# Fitting a minibinder to a mouse cyclophilin-type domain

How does a small helical protein grip a surface where greasy rings sit among charged loops? It has to cover the nonpolar groups while leaving nearby charges and backbone atoms either a partner or access to water. That is the problem at this site on the PPIase cyclophilin-type domain of mouse peptidylprolyl isomerase domain and WD repeat-containing protein 1, approached here with variants of a 93-residue minibinder. All structures and binding effects are computed, and would need experiments to confirm them.

Target sequence: VSDSAIVHTSMGDIHIKLFPVECPKTVENFCVHSRNGYYNGHTFHRIIKGFMIQTGDPTGTGMGGESIWGGEFEDEFHSTLRHDRPYTLSMANAGSNTNGSQFFITVVPTPWLDNKHTVFGRVTKGMEVVQRISNVKVNPKTDKPYEDVSIINITV

Starting binder: MEGMNPEQKKIFRKIYKLLKRLEKKYLKRLKKEYGDSKEAEDLLKMKVQLMIDLMASSVKAGNIKPEEVDLVLSILAKITEGIYETVKEIAKQ

In the starting model, binder helices 2 and 3 and the loop between them gather around target Trp112, with helix 3 also touching target Phe51, Val108 and Pro109. Farther along, the helices meet a target loop carrying Pro140, Lys141 and Asp143. Every mutation below is in the binder, and each variant is built on the best design so far.

1. Owing to Asn63Val, Val72Ile and Thr86Trp, the complex is predicted to weaken greatly. Beforehand, loop residue Asn63 and helix 3 residue Val72 lie against target Trp112, while Thr86 meets target Pro140. The variant cannot be placed reliably, so its contacts offer no explanation, and the starting design stays.

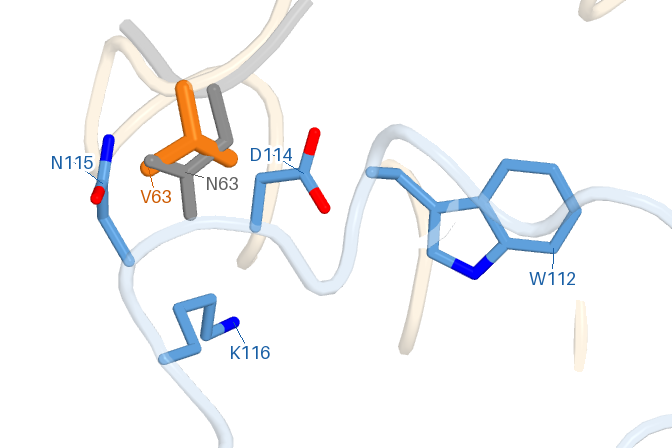
Asn63Val with target Trp112, Asp114, Asn115 and Lys116; close-ups show the old side chain in gray, the new one in orange and target residues in blue. Each close-up shows one of several predicted models, with close polar atoms joined by dashes; only those that persist from model to model count as bonds in the text.

2. After Lys47Val and Gly82Tyr, the binder is expected to hold the target far more loosely than the starting design does. Lys47, on helix 2, forms a salt bridge with target Asp143 and a hydrogen bond to the backbone of target Pro140, and a valine side chain can do neither. Tyrosine adds bulk where helix 3 grazes target Lys49. With no dependable model, either could be responsible, and both are dropped.

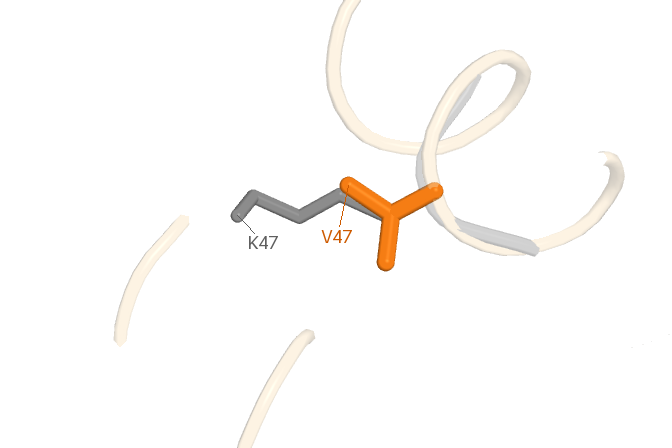
Lys47Val, with the old binder overlaid on the new pose and no target residue near enough to draw.

3. In simulations of the complex, the Thr86Asn variant is predicted to bind more favorably than the starting design. Asparagine rests on target Pro140 just as threonine does, and the new contacts appear elsewhere: binder Ser58 touches target Trp112 and hydrogen-bonds to its backbone, while binder Asn63 bonds to the backbone of target Asp114. This suggests that the helix 3 mutation subtly reseats the binder. Asn86 is carried forward.

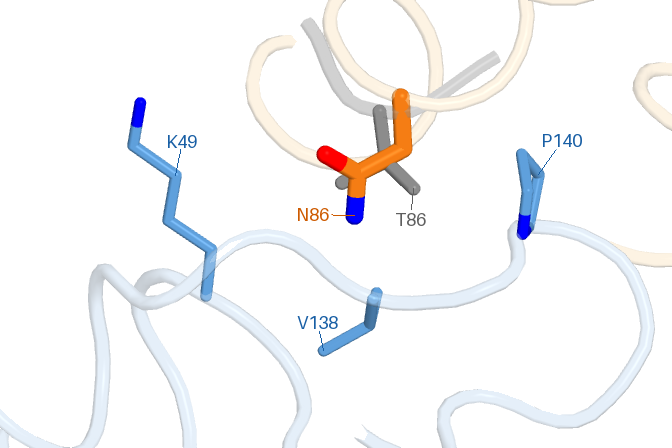
Thr86Asn with target Lys49, Val138 and Pro140.

4. With Ser58Leu, Ala61Asp and Ile75Phe, the modelled complex stays about as stable as the best design so far. On helix 2, Leu58 gives up the backbone bond to target Trp112 but still touches that residue, and Asp61 gains a salt bridge with target Lys116. On helix 3, Phe75 trades target Pro109 for target Phe51. Gains and losses may cancel, and none of the mutations is kept.

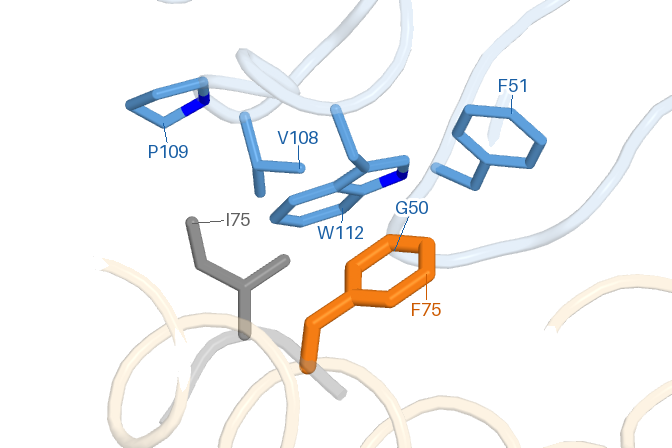
Ile75Phe with target Gly50, Phe51, Val108, Pro109 and Trp112.

5. After Lys47Tyr, Val72Phe and Ile79Trp, the predicted hold is much looser than that of the best design so far. Tyrosine removes the charge facing target Asp143, and large rings replace compact helix 3 side chains beside target Trp112 and Phe51. Crowding is plausible, though no trustworthy structure emerges to show it. The variant is set aside.

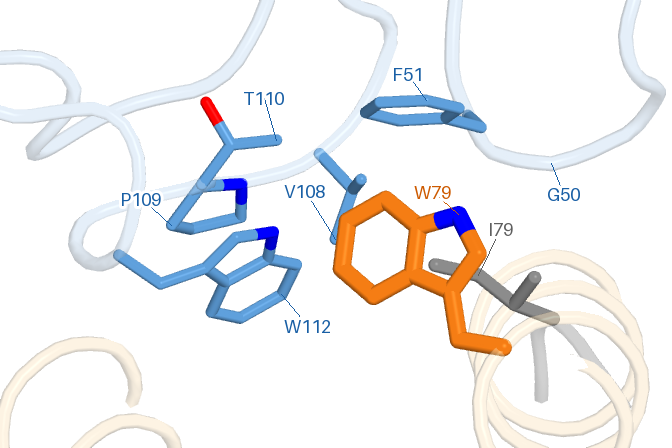
Ile79Trp with target Gly50, Phe51, Val108, Pro109, Thr110 and Trp112.

6. In simulations, the variant with Glu68Gln and Ile75Thr is predicted to bind about as favorably as the best design so far. Gln68 loses the salt bridge to target Arg82. Thr75 stays against target Val108 and Trp112 and adds a hydrogen bond to the backbone of target Pro109, so this part of helix 3 seems able to house a small polar group. Neither mutation is retained.

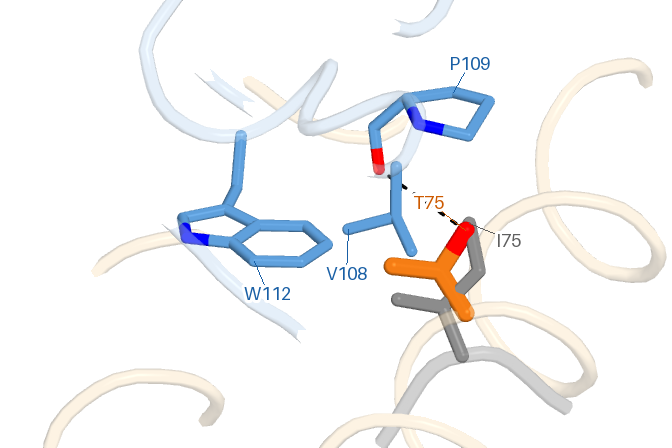
Ile75Thr with target Val108, Pro109 and Trp112.

7. Owing to Ser57Gln, Ile75Arg and Val87Leu, the computed complex weakens sharply. In the best design so far, Ser57 hydrogen-bonds to target Lys116, Val87 only brushes target Pro140, and Ile75 covers target Val108, Pro109 and Trp112. Burying arginine's charge on that nonpolar patch could be costly, but the variant's placement is too uncertain to tell. All three are dropped.

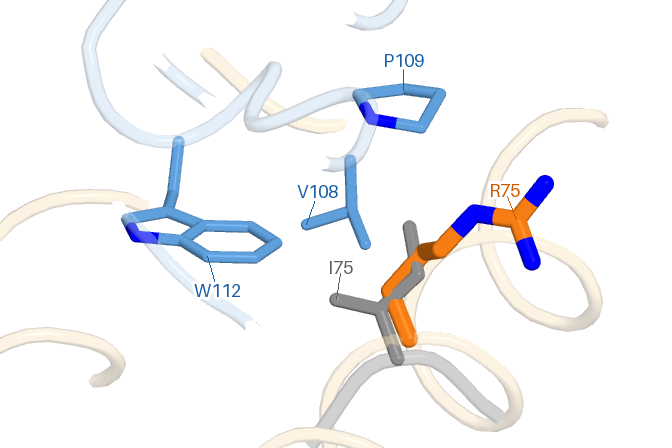
Ile75Arg with target Val108, Pro109 and Trp112.

8. After Asn63Leu and Asn86Met, the binder is predicted to grip far more loosely. Leucine has no side-chain group to replace Asn63's bond to the backbone of target Asp114, and methionine removes the helpful asparagine beside target Pro140. Either loss might matter, but there is no reliable arrangement to inspect. Both asparagines stay.

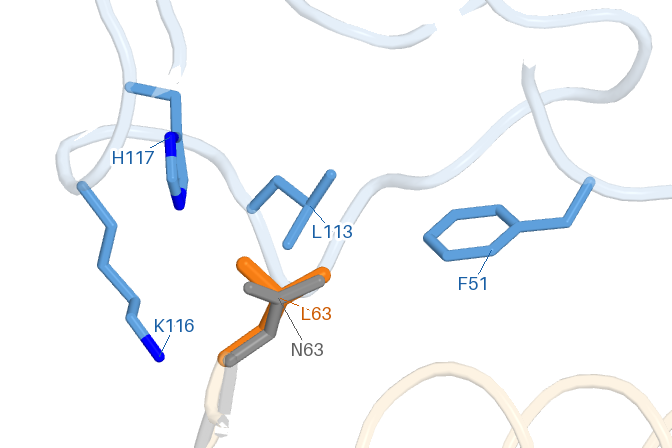
Asn63Leu, with the old binder overlaid on the new pose, and target Phe51, Leu113, Lys116 and His117.

9. In simulations, the variant with Glu39Gln and Ser58Glu is computed to bind much less favorably than the best design so far. These helix 2 mutations neutralize the partner of target Lys141 and put a carboxylate where serine bonds to the backbone of target Trp112. Both look chemically unhelpful, although the model is too uncertain to confirm this. Neither is kept.

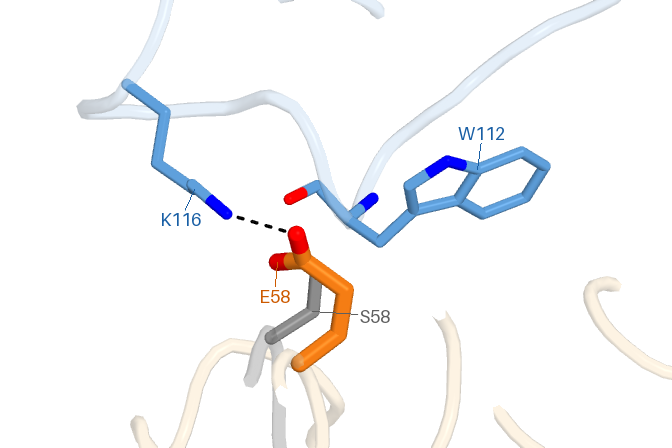
Ser58Glu with target Trp112 and Lys116.

10. Owing to Met51Trp, Ile64Val and Gly82Asn, the complex is predicted to strengthen greatly. Binder Met51 makes no lasting target contact, whereas Trp51 reaches from helix 2 to target Phe51 and Trp112. On helix 3, Asn82 newly leans on target Lys49 and hydrogen-bonds to its backbone. Val64 keeps the loop's contact with target Trp112, while binder Ile79 loses its own. The aromatic cluster and the added bond are both plausible contributors, and all three mutations go forward together.

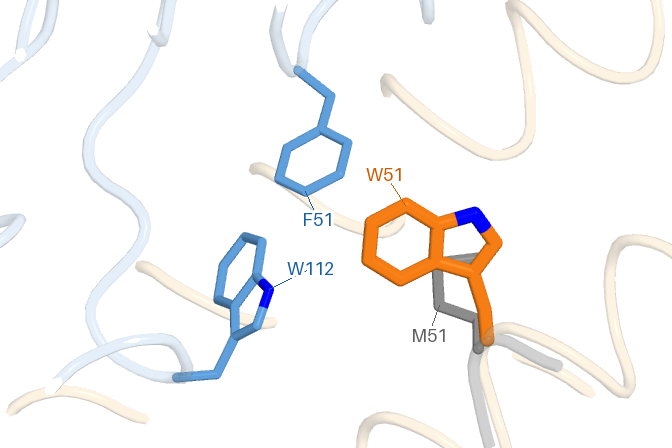
Binder Met51Trp with target Phe51 and Trp112.

11. After Lys47Asn, the modelled binder holds on far more loosely than the best design so far. Asparagine preserves the bond to the backbone of target Pro140 but loses the salt bridge to target Asp143, and the bridge from binder Glu39 to target Lys141 goes too. This lone mutation suggests that lysine's charge and reach supply something a hydrogen bond cannot. Lys47 stays.

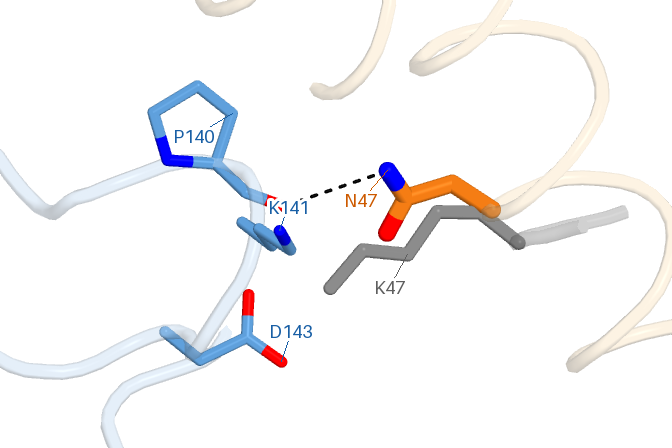
Lys47Asn with target Pro140, Lys141 and Asp143.

12. In simulations, the variant with Leu54Met and Asn63Ser is predicted to bind slightly more favorably than the best design so far. Met54 on helix 2 and Ser63 in the loop touch target Trp112 as their predecessors do, and serine maintains the bond to the backbone of target Asp114. The unchanged contacts do not explain the small gain. Both mutations are carried forward.

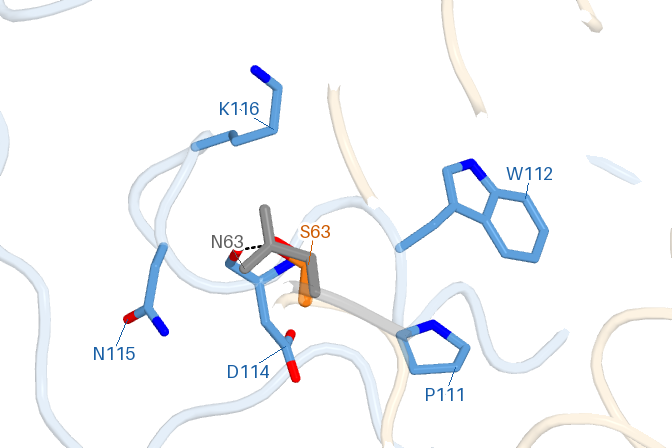
Asn63Ser with target Pro111, Trp112, Asp114, Asn115 and Lys116.

13. With Lys47Trp and Ile79His, the predicted complex becomes much weaker and has no well-defined arrangement. Tryptophan cannot form a salt bridge with target Asp143, and histidine brings a polar ring to where isoleucine meets target Phe51. Losing lysine could be enough, judging from variant 11, so the effect of histidine is unclear. Both are discarded.

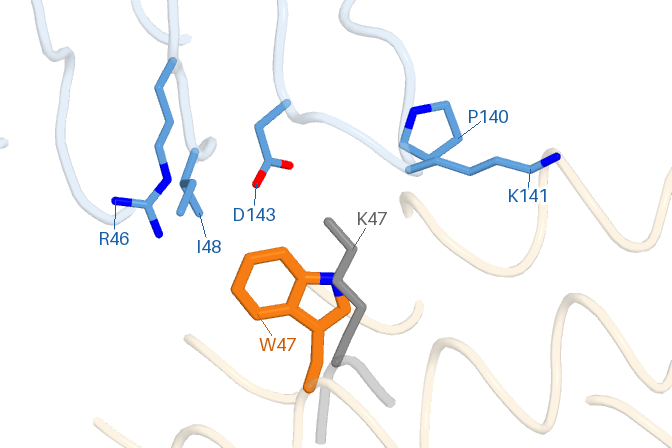
Lys47Trp with target Arg46, Ile48, Pro140, Lys141 and Asp143.

14. After Ser63Val and Ile79Tyr, the expected hold is far looser. Val63 still touches target Trp112 and Asp114 but makes no backbone hydrogen bond. Tyr79 leaves target Phe51 for target Ile48, and other helix 3 contacts lapse: Ile75 with target Val108, and Asn86 with target Pro140. The larger ring may displace the helix while the loop loses its tether. Neither mutation is kept.

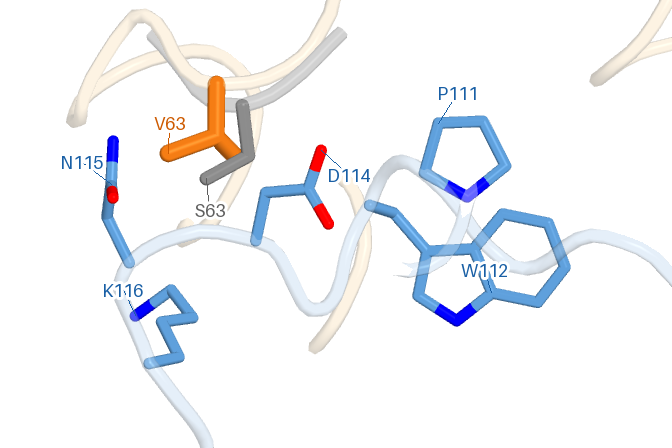
Ser63Val with target Pro111, Trp112, Asp114, Asn115 and Lys116.

15. In simulations, the variant with Ser63Gln, Lys65Glu and Ile90Glu is computed to bind much less favorably than the best design so far. Several details look attractive: Gln63 adds a hydrogen bond to target Lys116, Glu65 removes a positive charge near target Arg82, and Glu90 bonds to target Tyr146. However, binder Ser58 and Val64 no longer nestle against target Trp112, and position 90 leaves target Lys141. Lost packing may outweigh the polar gains, and the variant is dropped.

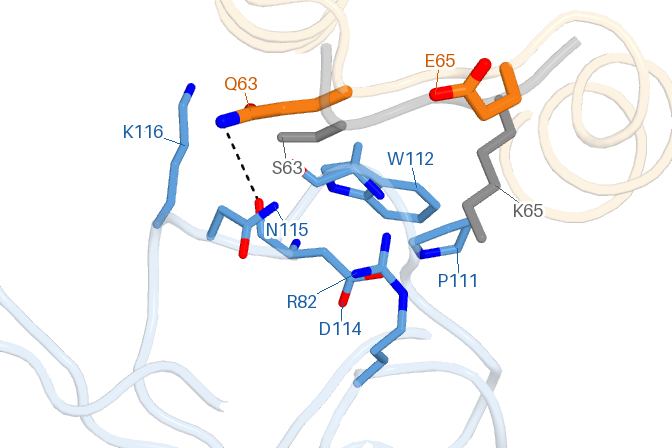
Ser63Gln and Lys65Glu with target Arg82, Pro111, Trp112, Asp114, Asn115 and Lys116.

16. Owing to Ser58Gln, Asn86Trp and Ile90Val, the computed complex weakens severely. Gln58 keeps its bond to the backbone of target Trp112 and adds one to target Lys116. On helix 3, though, Trp86 moves from target Pro140 to target Lys137 and Val138, and the shorter Val90 scarcely reaches that proline. Binder Glu39 also releases target Lys141. A poorer fit around this target loop is the likely cause, and nothing is retained.

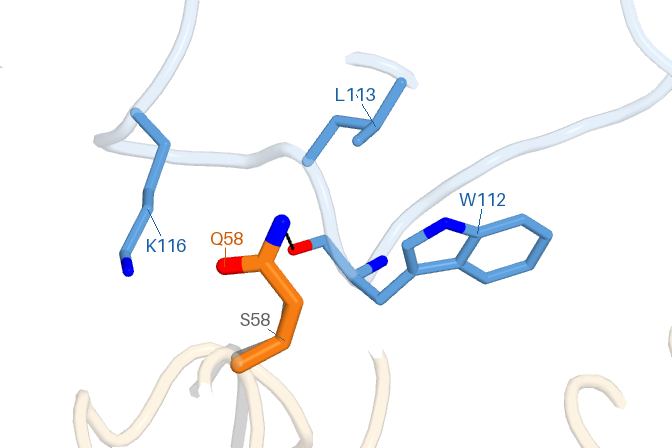
Ser58Gln with target Trp112, Leu113 and Lys116.

17. After Glu68Gln, the binder is predicted to hold on about as tightly as the best design so far. Glutamine stays against target Pro111 but loses the salt bridge to target Arg82, and binder Lys65 no longer sits close to that arginine. The bridge may be worth little, or reduced repulsion may offset its loss. Glu68 remains.

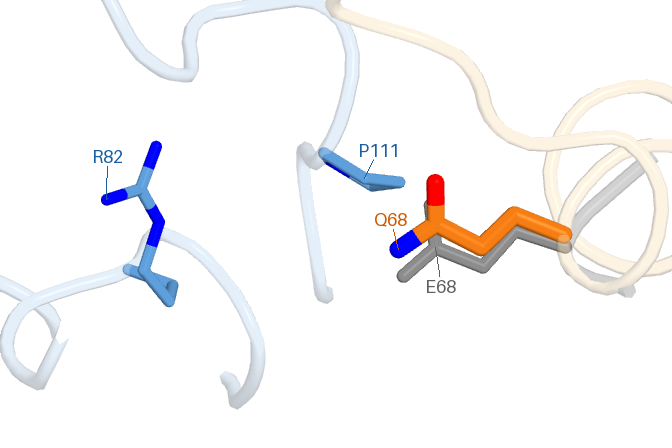
Glu68Gln with target Arg82 and Pro111.

18. In simulations, the variant with Leu22Gln, Ser37Asn and Met54Leu is predicted to bind about as favorably as the best design so far. Position 22 on helix 1 and position 37 in a loop have no persistent target contact before or after. Leu54 covers target Trp112 as methionine does, suggesting that either nonpolar side chain serves. The mutations are not adopted.

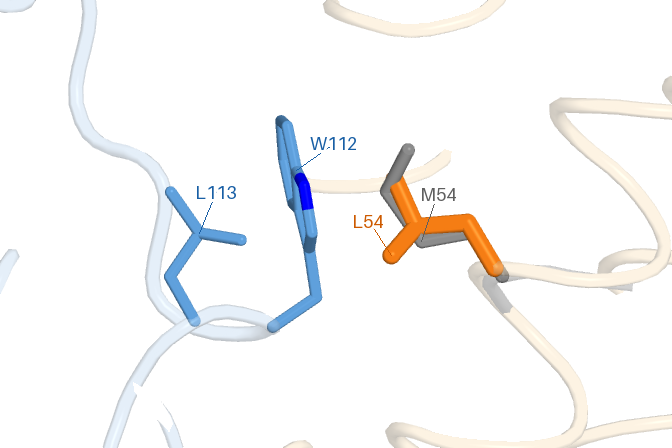
Met54Leu with target Trp112 and Leu113.

19. Owing to Leu43Phe, the modelled complex weakens slightly. Leucine on helix 2 touches target Pro140 and Lys141, whereas phenylalanine reaches only the lysine. Binder Lys47 also loses its bond to the backbone of target Pro140. The flat ring seems to follow this loop less well than the branched chain, so Leu43 stays.

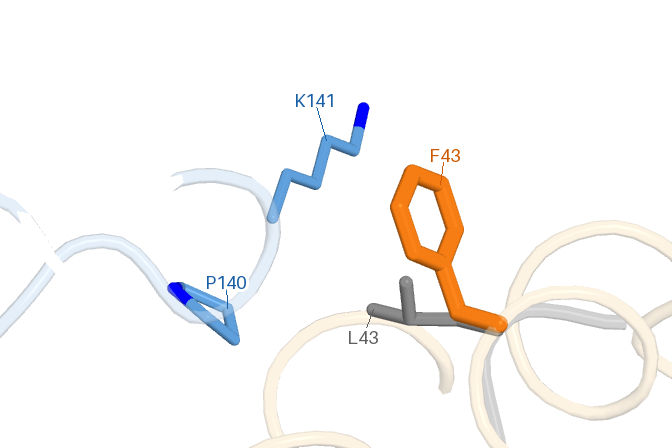
Leu43Phe with target Pro140 and Lys141.

The best design overall is variant 12, which carries Met51Trp, Leu54Met, Asn63Ser, Ile64Val, Gly82Asn and Thr86Asn. It is predicted to bind far better than the start, and its interface is modelled with confidence.

Final binder: MEGMNPEQKKIFRKIYKLLKRLEKKYLKRLKKEYGDSKEAEDLLKMKVQLWIDMMASSVKAGSVKPEEVDLVLSILAKITENIYENVKEIAKQ

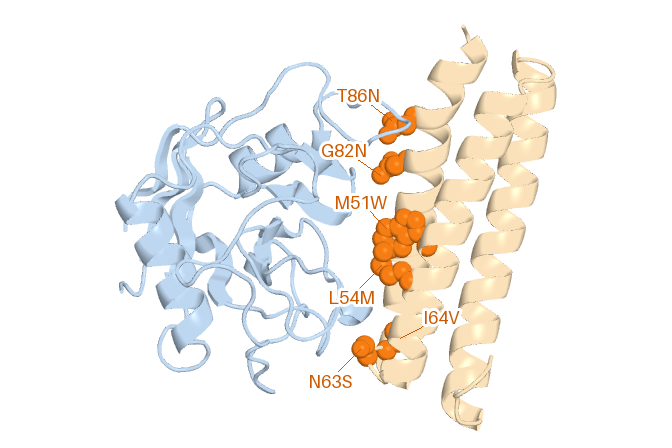
The whole final complex, with the target in pale blue, the binder in pale orange and side chains that differ from the start as orange spheres.

What does this target want from a binder? Around target Trp112 and Phe51, the predictions favor a largely nonpolar cover: tryptophan at binder position 51, methionine or leucine at 54, and compact aliphatic side chains at 64, 72, 75 and 79. Small polar residues border it, with Ser58, Ser63 and Asn82 bonding to the backbones of target Trp112, Asp114 and Lys49, respectively. Binder Trp51, Val64 and Asn82 arrive together, so their separate contributions are unknown.

At the target loop around Pro140, the clearest predicted preferences are lysine at binder position 47 to pair with target Asp143, asparagine over threonine at 86 and, more mildly, leucine over phenylalanine at 43. Binder Glu39 and Ile90 complete that contact. Elsewhere there is some freedom: position 68 accepts glutamine, and 75 accepts phenylalanine or threonine in the combinations tried.

Above all, the predictions argue against replacing binder Lys47. They also caution against rings at 79, bulky residues at 86, nonpolar residues at 63, and charges at 58 or 75, although these appear only alongside other mutations. Extra hydrogen bonds look like a poor trade when they cost packing on target Trp112 or Pro140.